# Mutating a nanobody against a DivIVA domain-containing protein

The target is a DivIVA domain-containing protein from Mycobacteriaceae.

Target sequence: MDRRRIGDGRSAARTRSVRLRSQSMSEPSGGLTADAVRSATFSKPPLGKRGYDPKSVRDFLALTARRLEGRGHLCAADVRSIRFPKPPLGRRGYHDGEVDEYMVTVAAAIAALDGQ

Starting nanobody, numbered sequentially along the chain: QVQLVESGGGLVQPGGSLRLSCAASGFTLSDYAMGWFRQDPGKEREFVAALVSSIGYTAYADSVKGRFTISRDNAKNTLYLQMNNPKPEDTAVYYCAREDLPPTSADADDYVYWGQGTQVTVSS

Computed backbone of the complex, before any changes:
């Protein structure tokens, strides 16, 4: 009987909630962590644009997170080839430009694992 | 009322081919990660293949890569495993399974719903 406690949508969520951590306490490990990927958020696209389907983006990020934890089979080629569909008609999904920029970061992190 | 029903198992010669089907009901197959697993008597279930339809992602165990192909037919809500060039080591009961939350896993423990299984026997 879980009740979702979705905080009321104030204005659109801020696009800057995603942070790549590159801290100097240890060697940079590529910076991107599974937790960061799982908590990534994206704003809505501009009015008149539909953006990317949120479920498809989240499913792909779940694959990424598992790979960052040393599980699964996702490789850099998969990241470079991914195409996200548009959300259901009448809905706005994730900002496609923001997702595309984030995929550059994801591709780099996964490529570092493939080089292992 | 999630149900998964495998079919298409049977006897096959080495180097032949066999196609397994998994009819899904009670949910839309393309909304979930789906997998094929197999099990020999007295052993734990072994990952064979997975499909995440929403993003077109497939994964295979190394032992079947290049020989088996996972696919689906969304109109029939059915998952397939095409088994080409089977070997005696592929003899097992094959299971179709559905992962309930974020799709990713080769780990059987992440799959919540399972079919009854279908026997595949590759003659030696």
């Amino acid at each position: 009987m879980d009740r979702r406690r979705i905080g009321d949508g104030r204005s659109a969520a801020r696009t800057r909630s995603v942070r790549l951590r590159s801290q100097s306490m240890s060697e940079p490990s590529g910076g991107l962590t599974a937790d960061a990927v799982r908590s990534a958020t994206f704003s809505k696209p501009p009015l008149g644009k539909r953006g990317y389907d949120p479920k498809s983006v989240r499913d792909f990020l779940a694959l990424t997170a598992r790979r960052l934890e040393g599980r699964g089979h996702l490789c850099a080629a998969d990241v470079r080839s991914i195409r996200f569909p548009k959300p259901p008609l009448g809905r706005r999904g994730y900002h496609d430009g923001e997702v595309d920029e984030y995929m550059v970061t994801v591709a780099a992190a996964i490529a570092a694992l493939d080089g292992q | 009322q999630v149900q998964l029903v495998e079919s298409g198992g049977g006897l096959v010669q080495p180097g032949g081919s066999l196609r397994l089907s998994c009819a899904a009901s009670g949910f839309t197959l393309s909304d979930y990660a789906m997998g094929w697993f197999r099990q020999d008597p007295g052993k734990e279930r072994e990952f064979v293949a997975a499909l995440v339809s929403s993003i077109g992602y497939t994964a295979y165990a190394d032992s079947v890569k290049g020989r088996f192909t996972i696919s689906r037919d969304n109109a029939k809500n059915t998952l397939y495993l095409q088994m080409n060039n089977p070997k005696p080591e592929d003899t097992a009961v094959y299971y179709c399974a559905r992962e309930d939350l974020p799709p990713t896993s080769a780990d059987a423990d992440d799959y919540v719903y399972w079919g009854q299984g279908t026997q595949v026997t590759v003659s030696s």

All structures and effects on binding described here are computed predictions, not measurements.

1. What does I55F+Y57A+T104G do to the starting design? Predicted affinity falls sharply, and the starting design remains the parent. The binder's Ile55 lies against target Ser56, Phe60 and Ile82, its Tyr57 against target Leu63, Leu74 and Asp78, and its Thr104 hydrogen-bonds to target Arg66. The mutant cannot be placed reliably on the target. Enlarging one side chain while stripping two others probably spoils the fit to this largely hydrophobic patch.

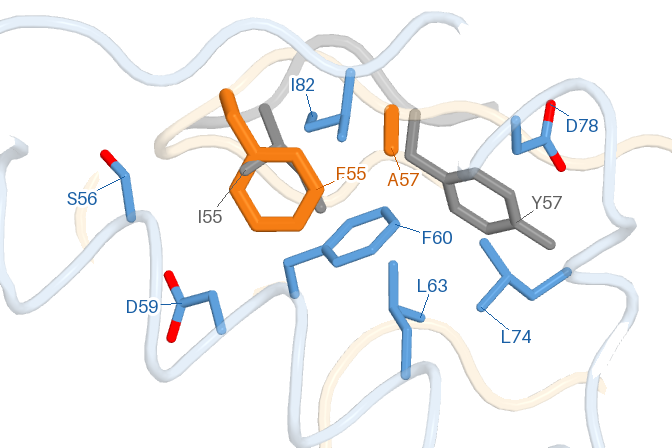
I55F and Y57A, with old side chains in gray, new ones in orange and target residues, including Phe60, Leu63, Leu74 and Ile82, in blue. In every panel, a dashed line is a polar contact in that particular model; a bond that most other predictions lack is treated as absent in the text.

2. How does P102Y in CDR3 fare? The mutant is predicted to bind more weakly and is dropped. Binder Pro102 only grazes target Ala62, and the tyrosine version has no dependable modelled position. The proline may help shape the loop, or the aromatic ring may lack room.

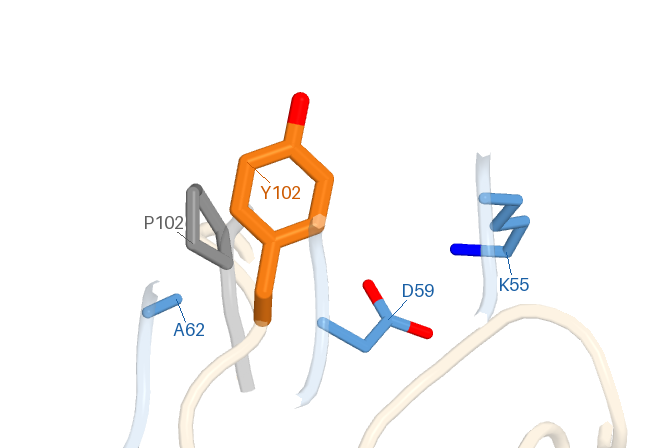
P102Y with target Lys55, Asp59 and Ala62.

3. What follows from S105N, further along CDR3? A large predicted gain makes this mutant the parent. Binder Ser105 brushes target Arg66 and Arg71, whereas Asn105 lightly meets target Leu63, Gly72 and His73. Elsewhere, binder Tyr57 gains a hydrogen bond to the backbone of target His73, and binder Pro103 settles against target Leu63. With so little contact of its own, the asparagine may act by seating its neighbours better.

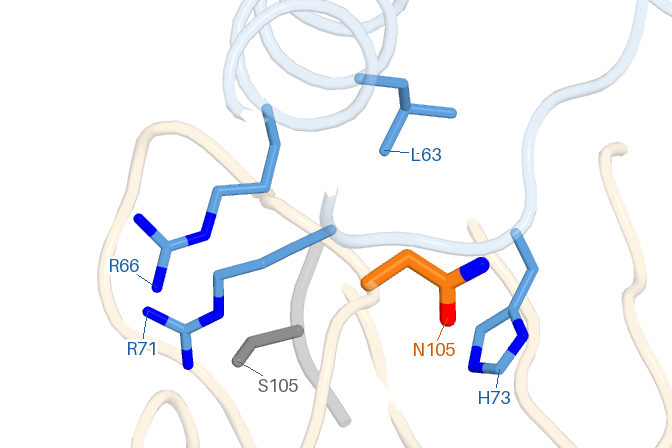
S105N with target Leu63, Arg66, Arg71 and His73.

4. How does P102S+N105T+D110E compare with the new parent? It is predicted to be very damaging and is set aside. In the binder, Ser102 keeps little of proline's contact with target Ala62, Thr105 has no lasting partner, and Glu110 lacks the aspartate's salt bridges to target Arg66 and Arg71. The two neighbouring contacts gained with S105N also vanish. Modest substitutions together seem to loosen CDR3, though none can be blamed individually.

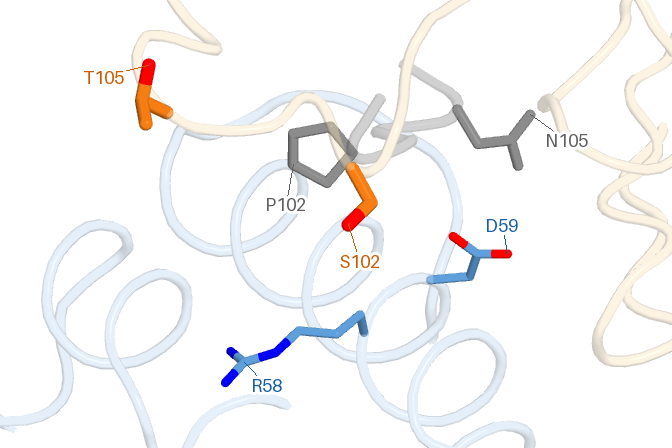
N105T and P102S with target Arg58 and Asp59, the old binder laid onto the new pose.

5. What happens with D31G+Y57T+P103G? Predicted affinity drops steeply, so the parent stays. Its Asp31 makes a backbone hydrogen bond to target Lys55, its Tyr57 covers target Leu63 and Leu74, and its Pro103 rests on target Asp59 and Leu63. No convincing complex emerges for the mutant. Removing both rings probably costs buried surface, while the glycines may make the loops floppier.

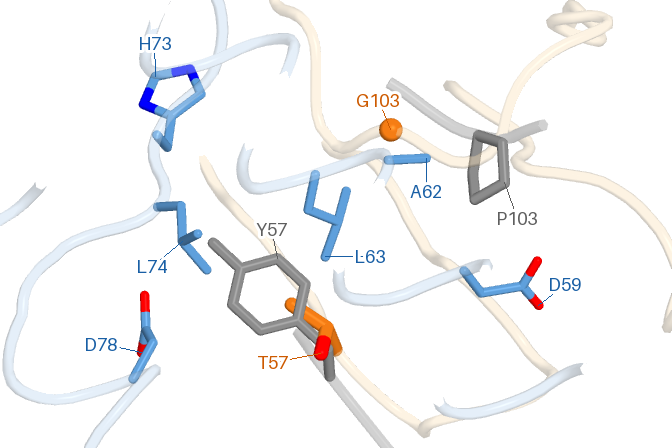
Y57T and P103G with target Asp59, Leu63, His73, Leu74 and Asp78.

6. What is the effect of S54V+A106E? The predicted loss is large, and neither mutation is kept. Binder Ser54 hydrogen-bonds to target Asp59 and makes a backbone hydrogen bond to target Ser56, while binder Ala106 makes one to target His73. Valine lacks the hydroxyl and glutamate adds bulk and charge. Either could matter, but the mutant's placement is too uncertain to tell.

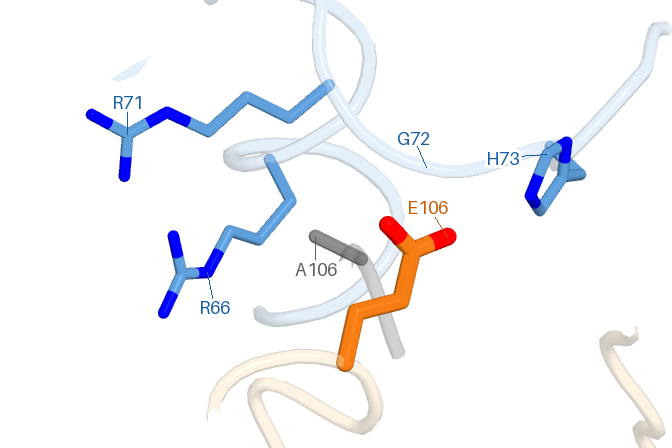
A106E with target Arg66, Arg71, Gly72 and His73.

7. Does S54R+P102L+N105T change predicted binding? This mutant is predicted to bind far more weakly and is discarded. Binder Arg54 forms a salt bridge with target Asp59, but sits near the positive target Lys55, which may offset the attraction. Binder Leu102 trades proline's packing against target Ala62 for a glancing contact with target Arg66. The hydrogen bonds from binder Asp31 to target Lys55 and from binder Tyr57 to target His73 also go.

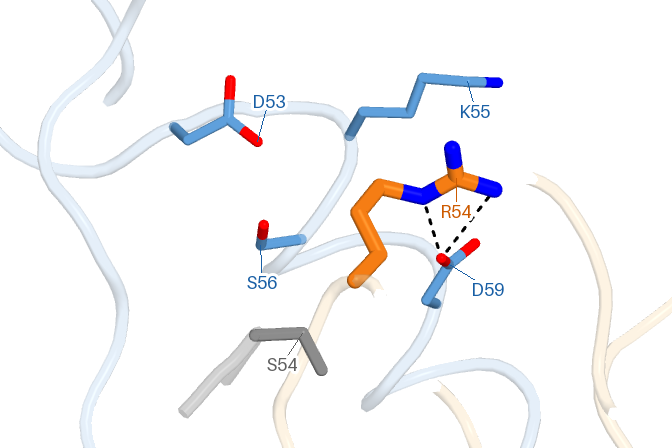
S54R with target Asp53, Lys55, Ser56 and Asp59.

8. Where does A59Y+L101K+P103E lead? Predicted affinity falls a long way, leaving the parent unchanged. Binder Tyr59 hydrogen-bonds to target His73 and binder Glu103 pairs with target Arg38 and Arg66, while binder Lys101 finds no stable partner. The nanobody shifts, however, and its Phe47 leaves target His73, its Pro102 loses its packing against target Ala62, and its Tyr57 loses the hydrogen bond to target Leu74. The new polar contacts apparently do not repay these losses.

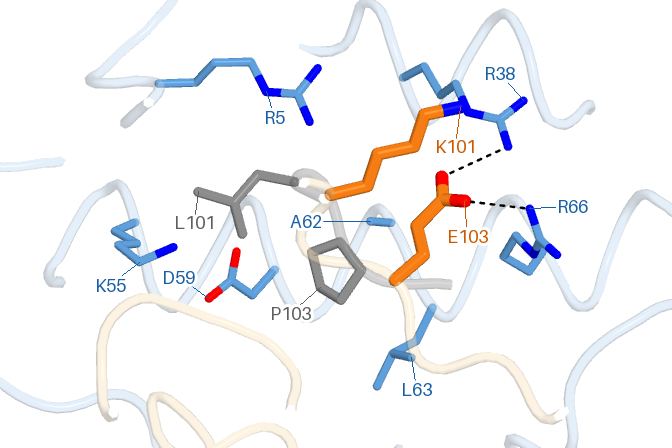
P103E and L101K with target Arg38, Lys55, Asp59, Ala62 and Arg66.

9. What comes of Y57S+T104I? The pair is predicted to be severely damaging and is not carried forward. In the parent, Tyr57 lies over target Leu63, Leu74 and Asp78 and hydrogen-bonds to the target backbone, while Thr104 leans on target Arg66. The mutant has no trustworthy binding geometry. Serine keeps a hydroxyl but lacks tyrosine's reach and surface, a plausible cause, although T104I may contribute.

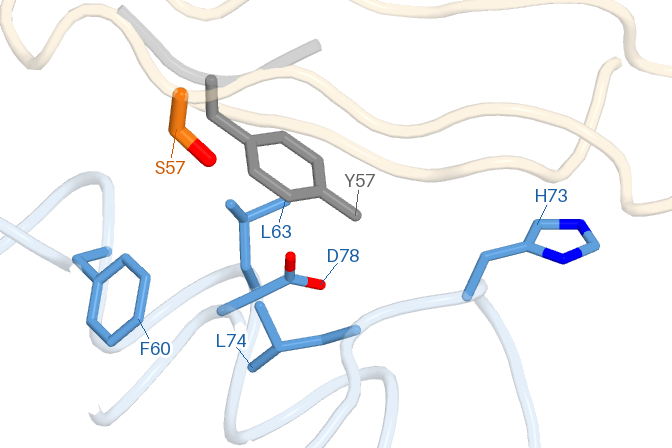
Y57S with target Phe60, Leu63, His73, Leu74 and Asp78.

10. What does D110E do alone? It brings a predicted loss, and the parent is retained. Binder Glu110 keeps the salt bridges to target Arg66 and Arg71 and adds packing against the former. However, binder Asp107 loses its salt bridge to target Arg71, and binder Pro103 lifts off target Leu63. The extra methylene may nudge the loop even though the charge is conserved.

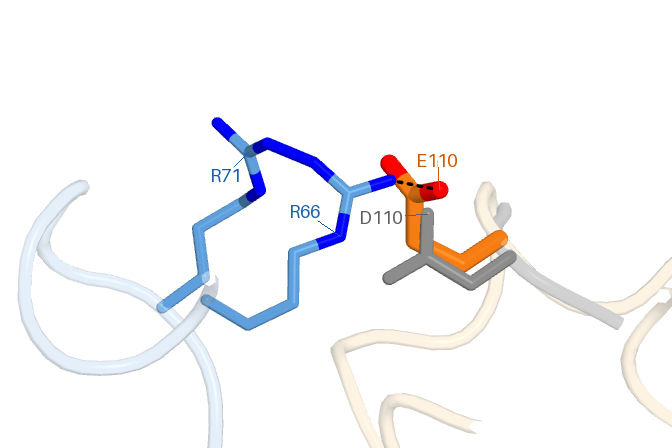
D110E with target Arg66 and Arg71.

11. What about the combination S54P+L101F+D110E? Predicted affinity rises, and this mutant becomes the parent. Binder Pro54 gives up serine's hydrogen bonds, but both it and Phe101 now press against target Lys55, whose long aliphatic stem can suit nonpolar rings. Binder Glu110 holds both target arginines, binder Asp109 pairs with target Arg71, and binder Asn105 bonds backbone to backbone with target His73. These additions seem to outweigh the loss of binder Tyr57's bonds to the target backbone and of binder Ile55's contact with target Ile82. No single mutation can be credited.

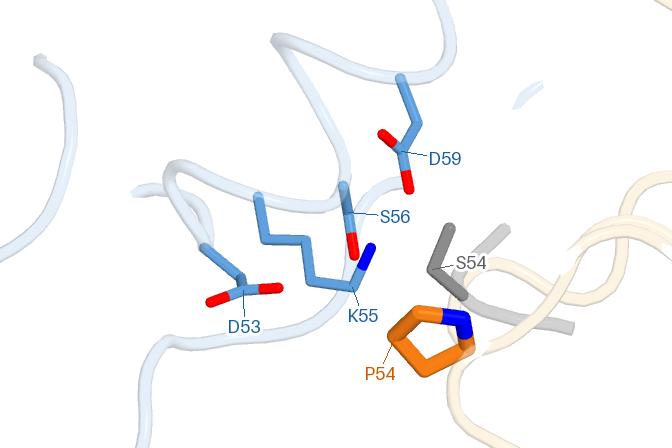
S54P with target Asp53, Lys55, Ser56 and Asp59.

12. How does this parent respond to S53R in CDR2? The mutant is predicted to bind much more weakly and is dropped. Binder Ser53 only skims target Lys55 and Asp59, and with arginine the complex is poorly defined. Crowding, or repulsion from target Lys55, is a possible explanation.

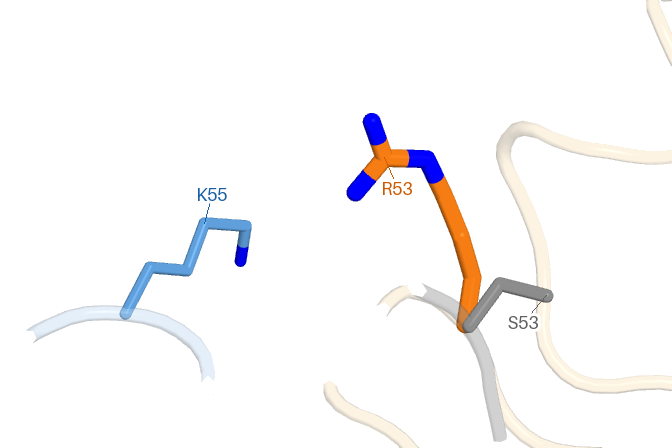
S53R with target Lys55.

13. What results from S53P+Y57Q? A large predicted loss leaves the parent in place. Its Tyr57 covers target Leu63 and Leu74 and hydrogen-bonds to target Asp78, whereas the mutant's contacts cannot be assigned reliably. Glutamine can form hydrogen bonds but offers the leucines no aromatic face. A proline next to binder Pro54 may also strain CDR2.

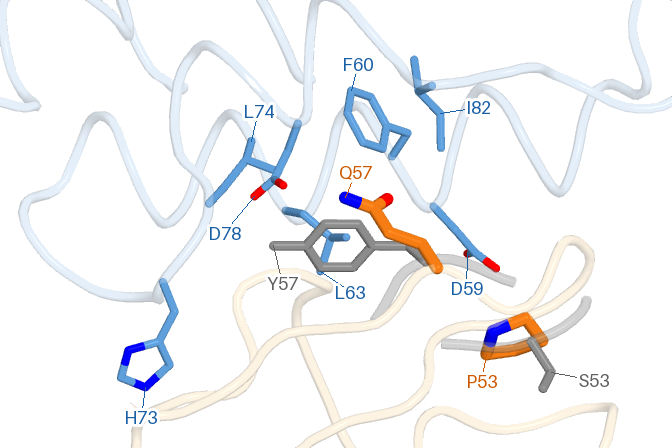
Y57Q and S53P, laid onto the earlier design's pose, with target Asp59, Leu63, Leu74 and Asp78.

14. How does Y57L+E110D turn out? Predicted affinity falls heavily, and the mutant is set aside. No clear binding arrangement is found, although leucine is hydrophobic and aspartate keeps the charge facing target Arg66 and Arg71. Binder Asp110 pairs with those arginines in earlier parents, so suspicion falls on the loss of tyrosine's flat ring and hydroxyl, but this pair does not isolate it.

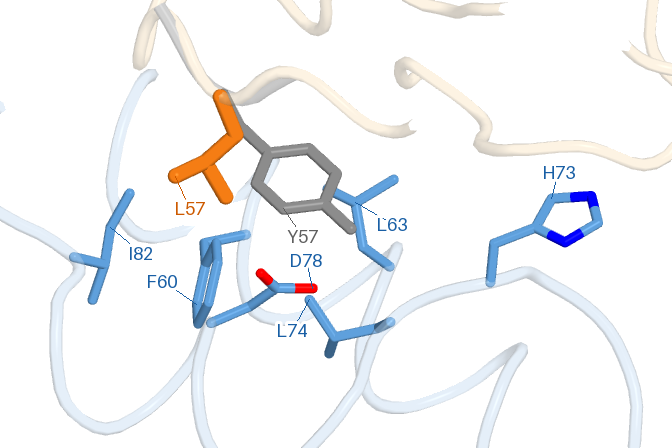
Y57L, laid onto the earlier design's pose, with target Phe60, Leu63, Leu74 and Asp78.

15. What does S53N+N105T do? It is predicted to be advantageous, and the mutant takes over as parent. Binder Asn53 has no persistent target contact, and binder Thr105 exchanges asparagine's hold on target His73 for a faint touch on target Leu63. The nanobody shifts, so that its Ile55 regains target Ile82, its Tyr57 hydrogen-bonds to the backbone of target Leu74 instead of to Asp78, and its Phe101 reaches target Asp59. Binder Val52 and Pro54 lose their packing against target Leu63 and Lys55, respectively. The mutated residues' own contacts do not explain the gain, which may come from the repositioning.

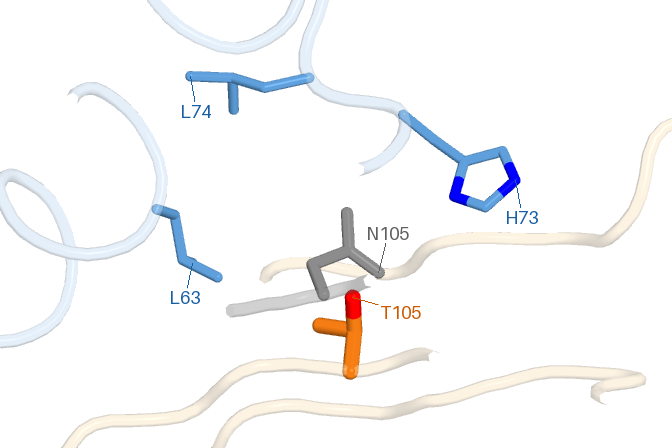
N105T with target Leu63, His73 and Leu74.

16. How does P103Y+T105F affect the design? The predicted loss is large, so the parent stands. Binder Pro103 fits against target Asp59 and Leu63, with binder Thr105 at the edge of that leucine. The mutant cannot be positioned with any certainty. Two aromatic rings may be too bulky here, and removing the proline may alter the loop.

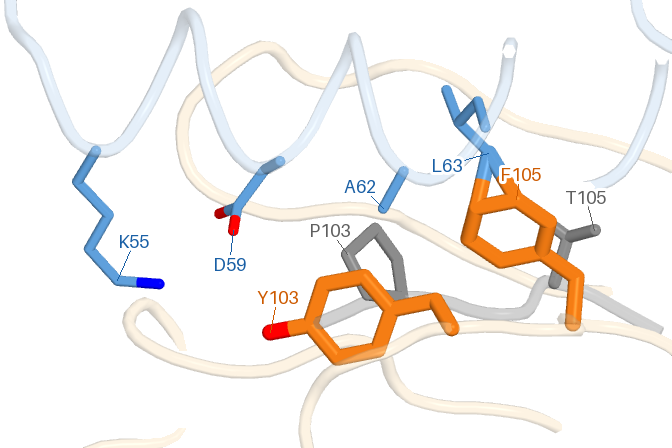
P103Y and T105F with target Lys55, Asp59, Ala62 and Leu63.

17. What happens when F101Y adds a hydroxyl? The mutant is predicted to bind more weakly and is not kept. Binder Phe101 lies against both target Lys55 and Asp59, whereas Tyr101 keeps only the lysine. The hydroxyl's need for room or water may displace the ring.

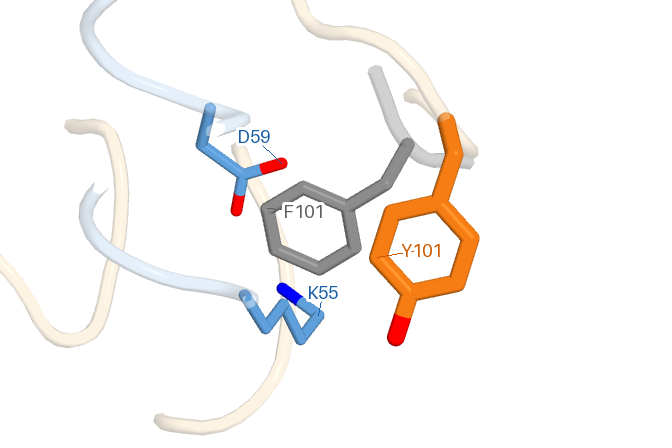
F101Y with target Lys55 and Asp59.

The best design overall is mutant 15, which differs from the start by S53N+S54P+L101F+S105T+D110E. It is predicted to bind far more tightly than the starting nanobody, and its interface is modelled with confidence.

Final sequence: QVQLVESGGGLVQPGGSLRLSCAASGFTLSDYAMGWFRQDPGKEREFVAALVNPIGYTAYADSVKGRFTISRDNAKNTLYLQMNNPKPEDTAVYYCAREDFPPTTADADEYVYWGQGTQVTVSS

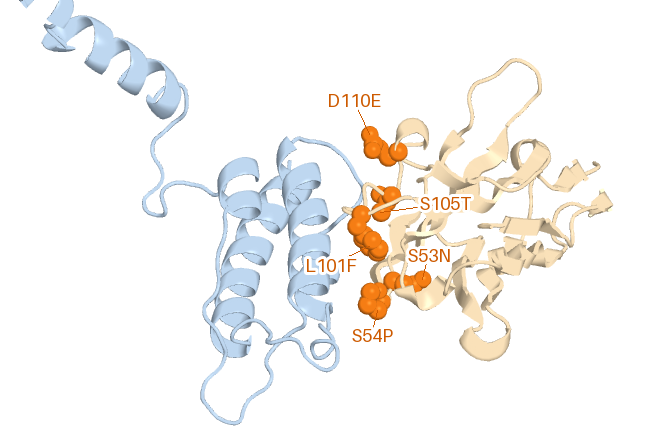
The whole final complex, with the target in pale blue, the binder in pale orange and the side chains that differ from the start as orange spheres.

The predictions favor a binder whose CDR2 covers the target's hydrophobic patch, with aliphatic Ile55 against target Phe60 and Ile82, and Tyr57 offering both a ring to target Leu63 and Leu74 and a hydrogen bond to the nearby backbone. Binder Phe47 and Ala59 rest against target His73. In CDR3, they favor a nonpolar ring at 101 against target Lys55 and Asp59, a compact proline at 103 against target Asp59 and Leu63, and threonine at 104 beside target Arg66. Acidic residues at binder positions 107 to 110 suit target Arg66 and Arg71, with binder Asp107 pairing with target Arg66 in the final design.

The predictions argue against arginine at binder position 53 and tyrosine at 101 or 102. They also discourage replacing binder Tyr57 or Pro103: every such mutant shows a large predicted loss, though always alongside other mutations. N105T and D110E appear in both predicted gains and losses, so they need judging in context. New salt bridges are not favored when they come at the cost of existing packing and hydrogen bonds.